Student: What is the target?

Tutor: Replication factor A protein 3 from Plasmodium, or possibly one domain of it. The site is a largely hydrophobic helical patch near its C-terminus, bordered by loops and charged side chains.

Student: Here is the target sequence: MEQFIAPRVNKKYLNKFYNKNVRIVGKVLKKEGGELTLQTCDNEEIKCFLSESQGEDKLDQYVEVLGKVNEDDTLSDIVYVQNGGNSLNLNEINNLINLTFLEEFGEIF

And here is the starting design, a 76-residue minibinder: SDKYGWLIFKLAVQYLTEKGYTQKQIVRIVKKLFDYIKKEYGPGPMSEETYLKVKAKLKPLLDKFADEVIEEEKNQ

This is the structural model for those sequences.
Amino acid sequence: MEQFIAPRVNKKYLNKFYNKNVRIVGKVLKKEGGELTLQTCDNEEIKCFLSESQGEDKLDQYVEVLGKVNEDDTLSDIVYVQNGGNSLNLNEINNLINLTFLEEFGEIF
Amino acid sequence: SDKYGWLIFKLAVQYLTEKGYTQKQIVRIVKKLFDYIKKEYGPGPMSEETYLKVKAKLKPLLDKFADEVIEEEKNQ
């Protein structure tokens, strides 16, 4: 069955996951039809290309997106966009993500 | 299931940061915590049941592992 557990990353680590699935938490900056632009936890921007049905969804200010990383640092083949409410601490989440990438941590997540 | 592991991770980092441990110490303490969880409750995604059990004793577990990390630093 589907194995859709994917690491949470910020913009800094995207180039380690080209053509692989990742989870991105971010603030919705713009949504125009099937294009979703997020502010990442490390204060960068990323575009996500949604399906037609996903493009119709109502989004909170903060979301988590699971999708495939393209070599131009965008996301496509989006599995889900999950609402994360209207008040998240992106800096705290960024710190957590960075910790998970330290060598000492191993494969906990 | 993955969400419960992330929740425990978040709570642990919050607590240890409030206590004033360094980033290096926090990583070592949290690794001990997750090694303990794997040993006591098995590998794989954390169940809700395991999450509730770990959450209930999280602070004393973290304090114990923090003491171990501090002691290990004295032997380096």

How do they meet?

Tutor: Every structure and outcome we discuss is computed, with nothing measured in an assay. The binder's first helix lays W6, F9, K10 and V13 around target L96, and its Q14 hydrogen-bonds to target E92. On its second helix, Q23, V27, V30 and F34 follow the target from L99 to F109. Binder D2 forms a salt bridge with target R23.

Student: What does D2E/K10N do?

Tutor: It ranks far worse than the start. Binder D2 had its salt bridge and K10 lay against target L96, but the mutant has no reliable placement. A longer acid or a shorter side chain at 10 could be responsible; the replacements cannot be separated.

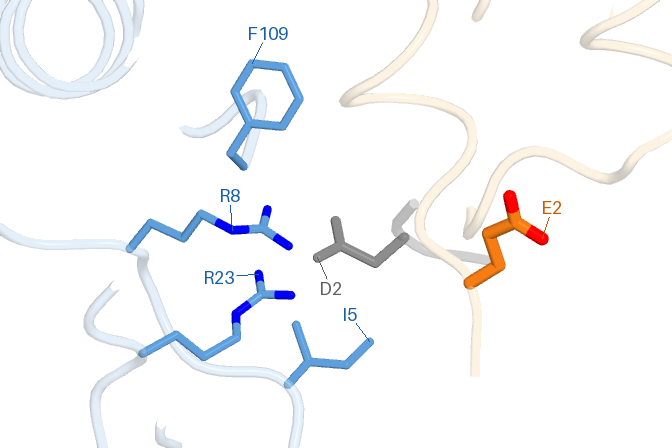
D2E laid onto the earlier pose near target R8 and R23, with the old side chain gray, the new one orange and target residues blue. Only one of the repeated predictions is pictured each time, with dashes for its possible hydrogen bonds; the text follows the consensus of the predictions, so the two can differ.

Student: And V27F?

Tutor: It is predicted to bind far worse, and the model cannot dock it confidently. Valine on the second helix sat against target E104 and F105, where a phenyl ring probably lacks room.

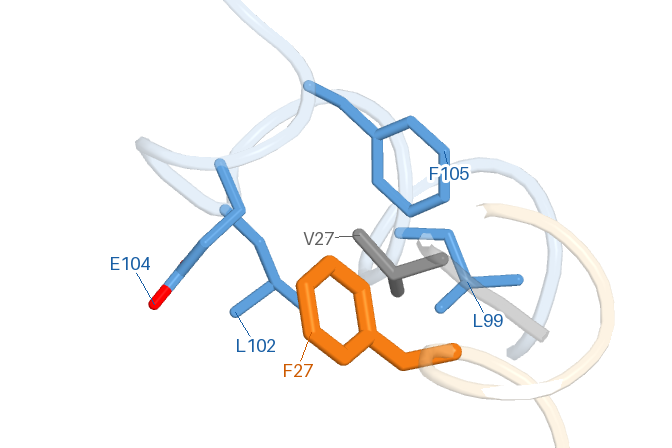
V27F with target L99, L102, E104 and F105.

Student: How does S1D/K10Q fare?

Tutor: It ranks better and becomes the incumbent. Binder Q10 still rests on target L96, now without a positive charge, while the previously free N-terminal residue grazes target F4 and I5. Some aromatic packing on target F105 and F109 is lost, so the contacts do not clearly explain the gain.

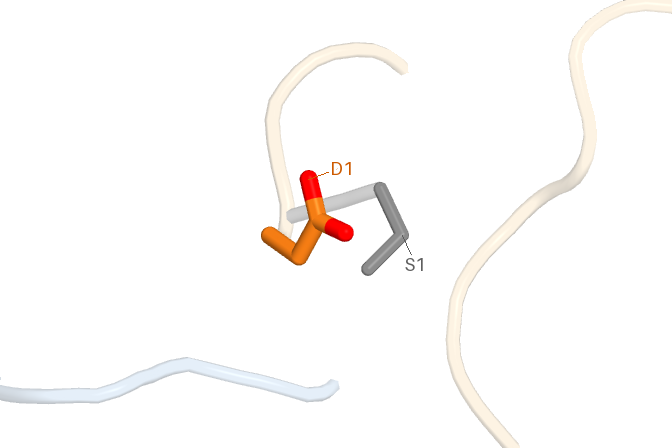
S1D, with no target residue close enough to be drawn.

Student: What about F9L?

Tutor: The modelled interaction gets much weaker. The ring touched target L96, L99, T100 and F109; leucine keeps only L96 and F109. The pose shifts, and despite some new packing elsewhere, binder V13 leaves target L99 and binder Q14 loses its hydrogen bond. Leucine seems too small to fill this space.

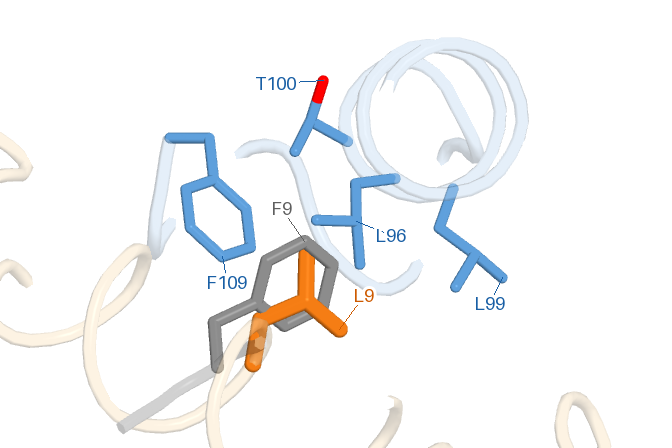
F9L with target L96, L99, T100 and F109.

Student: And P43A?

Tutor: It ranks about the same, so the incumbent stays. Neither side chain at this binder loop position makes lasting contact with the target.

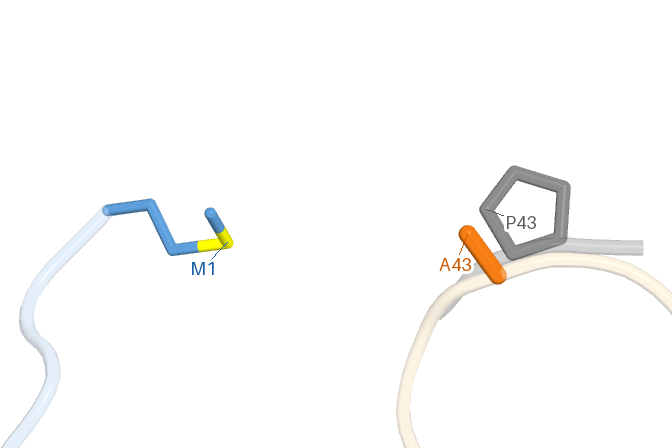
P43A with target M1.

Student: What happens with F9Y/P45D?

Tutor: It is far less likely to bind, by the model, which finds no convincing pose. Binder F9 lay among mostly hydrophobic residues, while loop residue P45 only brushed target M1. Burying a tyrosine hydroxyl may be costly, but the loop replacement could also contribute.

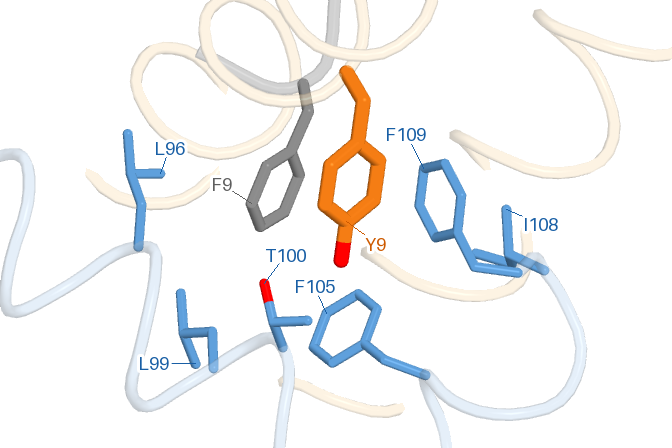
F9Y with target L96, L99, T100, F105, I108 and F109.

Student: What does K3D do?

Tutor: The predicted effect is strongly positive, and this is the new incumbent. Lysine at the start of the first helix had no stable partner, whereas aspartate forms salt bridges with target R8 and R23. Reversing the charge probably turns an unfavorable neighborhood into an attractive one.

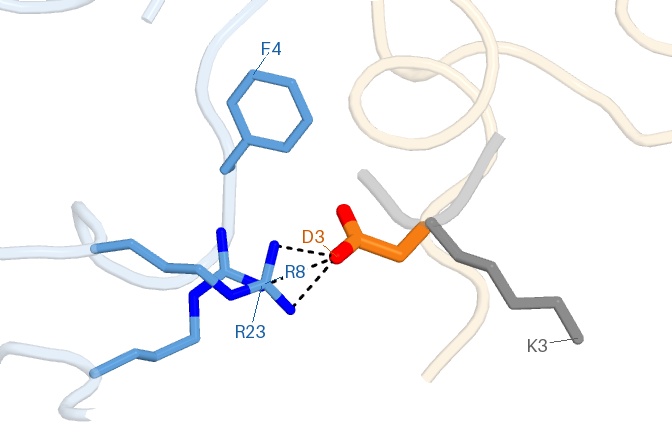
K3D with target F4, R8 and R23.

Student: And F34Y/M46G?

Tutor: It ranks worse than the incumbent. Either ring at binder position 34 leans on target I108, and loop position 46 stays off the target, so contacts offer no explanation. The added hydroxyl or a floppier loop might be the cost.

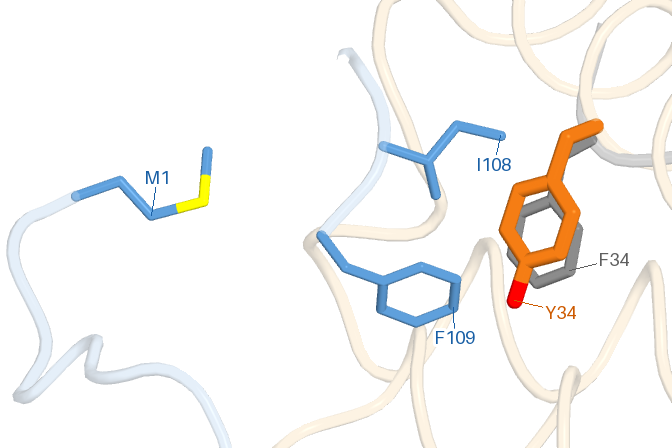
F34Y with target M1, I108 and F109.

Student: What about F9L, now with D3 present?

Tutor: It is predicted to bind worse. Here the ring also reached target F105, and leucine again holds only L96 and F109. The binder's second helix gains contacts, including a hydrogen bond from Q23 to target N95, but binder V13 and Q23 both lose target L99. The rearrangement apparently cannot make up for the ring.

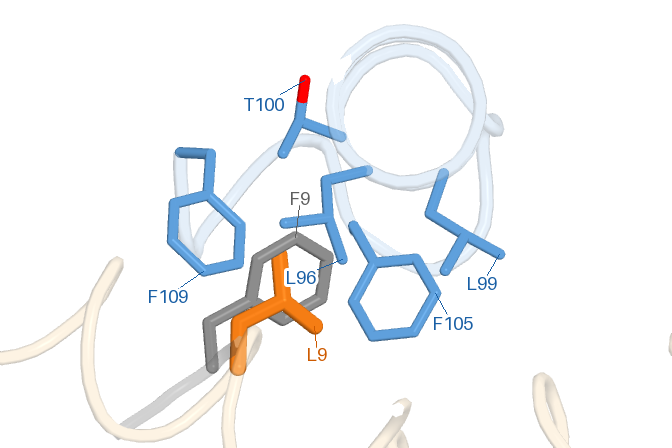
F9L with target L96, L99, T100, F105 and F109.

Student: How does Q14N/K31N do?

Tutor: The modelled interaction gets weaker. Binder N14 keeps the hydrogen bond to target E92 but loses glutamine's packing against it. On the second helix, N31 trades lysine's packing on target E104 for hydrogen bonds to the backbone of E104 and G106. Binder W6 and V30 also lose contacts, so polar gains may not repay lost packing.

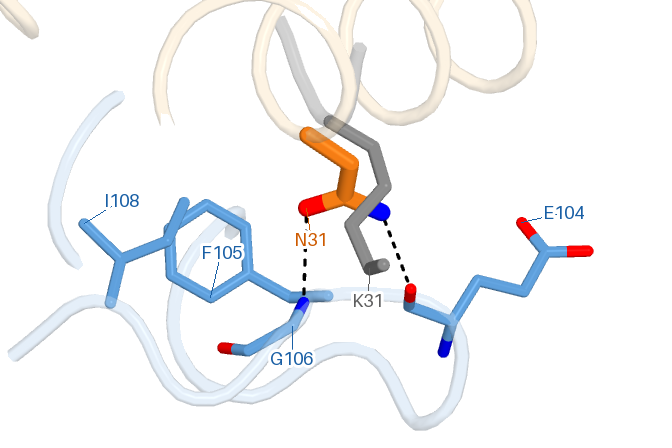
K31N with target E104, F105, G106 and I108.

Student: And Q14R/K31F?

Tutor: It ranks far worse. Binder R14 makes a salt bridge with target E92, but F31 only skims target E104 and F105. Losing lysine beside an acid might matter, as might arginine's bulk. A new salt bridge does not guarantee a better prediction.

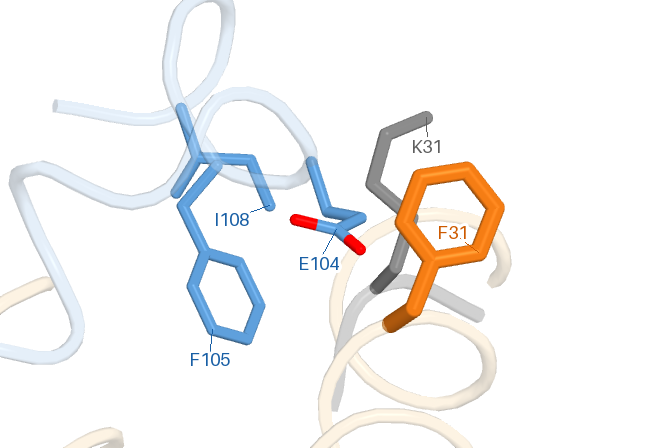
K31F with target E104, F105 and I108.

Student: What does Q23L do?

Tutor: The predicted effect is strongly negative. Leucine meets target L99 just as glutamine did, while binder Q14 stops packing on target E92 and binder P43 picks up target M1. That hardly explains so large a drop; perhaps this spot favors a polar tip or an unbranched shape.

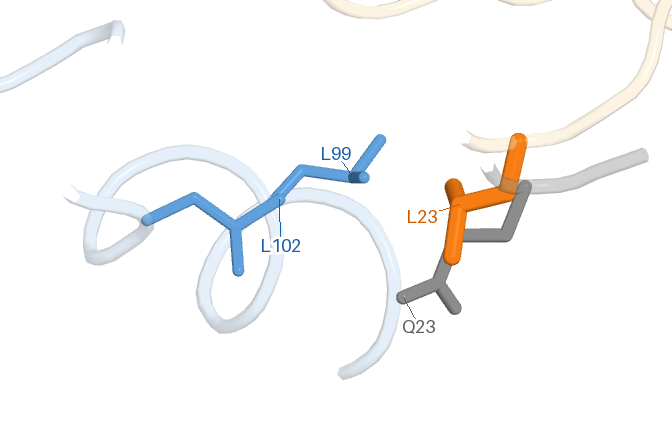
Q23L with target L99 and L102.

Student: And Q23L/P45D?

Tutor: This mutant is also predicted to bind far worse. Binder L23 stays on target L99, D45 loses proline's faint touch on target E2 and Q3, and binder K38 gains a salt bridge with target E107. Since Q23L alone does similar harm, we learn little about P45D.

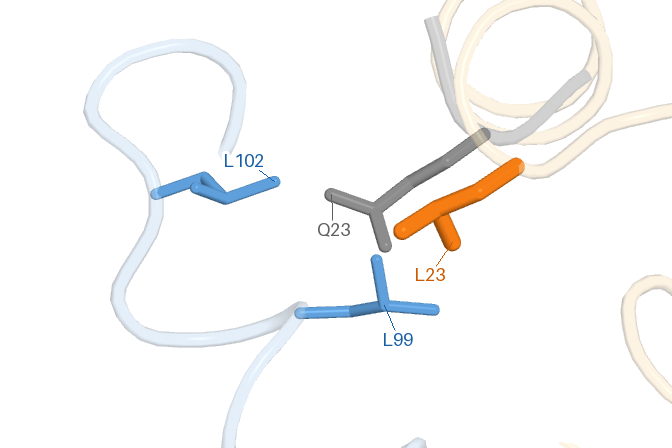
Q23L with target L99 and L102.

Student: What about K31Y/P45L?

Tutor: By the model, it is much less likely to bind. Binder Y31 leaves target E104 for F105 and I108, and L45 settles against target Q3 and F4. The added hydrophobic contact does not pay off, possibly because the lysine or the loop-stiffening proline is missed.

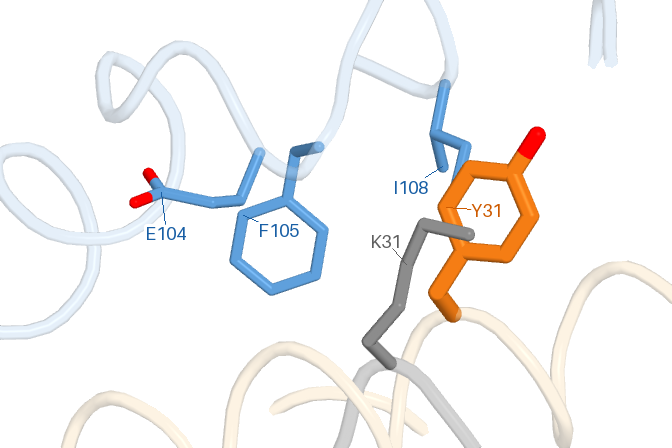
K31Y with target E104, F105 and I108.

Student: And P43W?

Tutor: The predicted effect is about neutral, and the incumbent remains. Tryptophan reaches target M1, which proline did not, but touching the tip of a chain probably adds little.

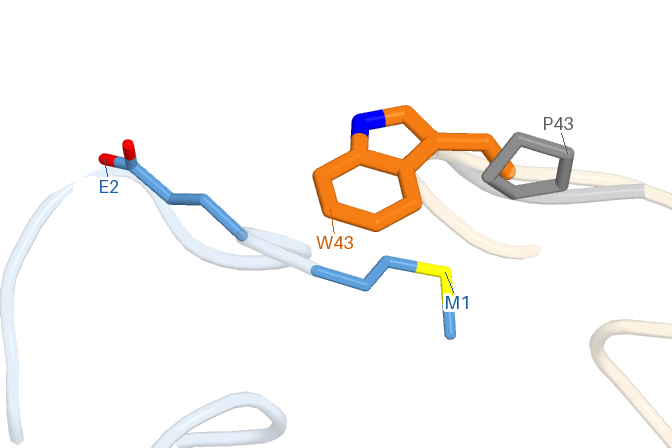
P43W with target M1 and E2.

Student: How does D3W/P45K fare?

Tutor: It ranks far worse. Binder W3 merely grazes target R8, and the salt bridges to R8 and R23 vanish. Binder K45 brushes target Q3, and binder K31 comes off target E104. Losing the acid is the likeliest cause, given K3D, though the loop changes too.

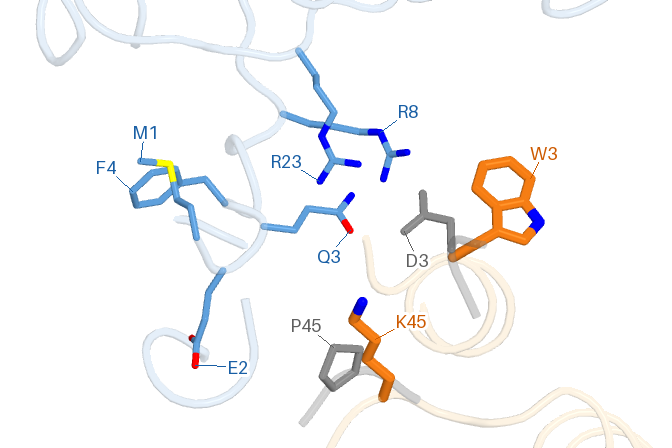
D3W/P45K with target M1, E2, Q3, F4, R8 and R23.

Student: What does D2N/G5V do?

Tutor: The modelled interaction gets stronger, making this the incumbent. By now binder position 2 has no steady partner as either aspartate or asparagine. In the first helix, glycine only grazed target F4, whereas V5 packs against target F109. That hydrophobic contact is a plausible reason, but neither replacement is tested alone.

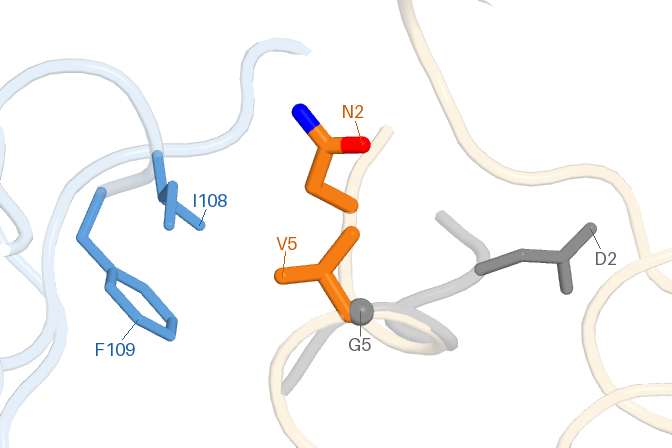
D2N/G5V with target I108 and F109, the old binder laid onto the new pose.

Student: Which design is best overall?

Tutor: That one, carrying S1D, D2N, K3D, G5V and K10Q. It ranks far better than the start, and its predicted interface is confident. Its sequence is: DNDYVWLIFQLAVQYLTEKGYTQKQIVRIVKKLFDYIKKEYGPGPMSEETYLKVKAKLKPLLDKFADEVIEEEKNQ

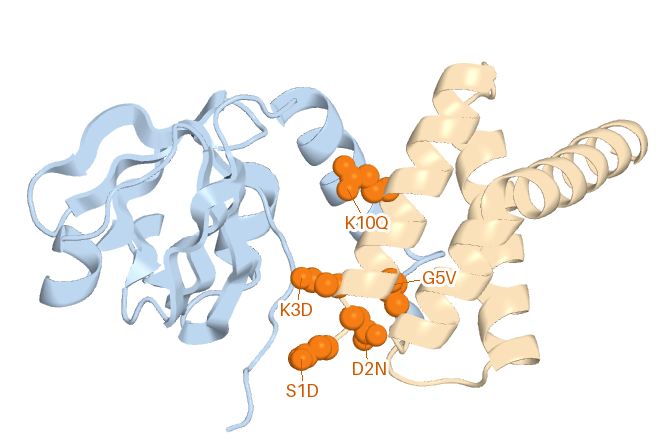
The final complex, with the target pale blue, the binder pale orange and side chains that differ from the start as orange spheres.

Student: So what does this target want from a binder?

Tutor: The predictions favor an acid at binder position 3, facing target R8 and R23, and phenylalanine at 9, spanning target L96, L99, T100, F105 and F109. Around that ring, binder V5, W6, Q10, V13, V30 and F34 cover the hydrophobic patch, though none is tested alone. Binder position 27 suits compact valine beside target F105, and 23 suits glutamine against target L99. With less certainty, since they change only in pairs, binder Q14 and K31 are worth keeping beside target E92 and E104.

The predictions argue against leucine at binder positions 9 and 23, a bulky ring at 27 and losing the acid at 3, and more tentatively against rings at 31. Binder loop position 43 tolerates small or large side chains without gain, while every mutant replacing P45 ranks far worse, always alongside another replacement.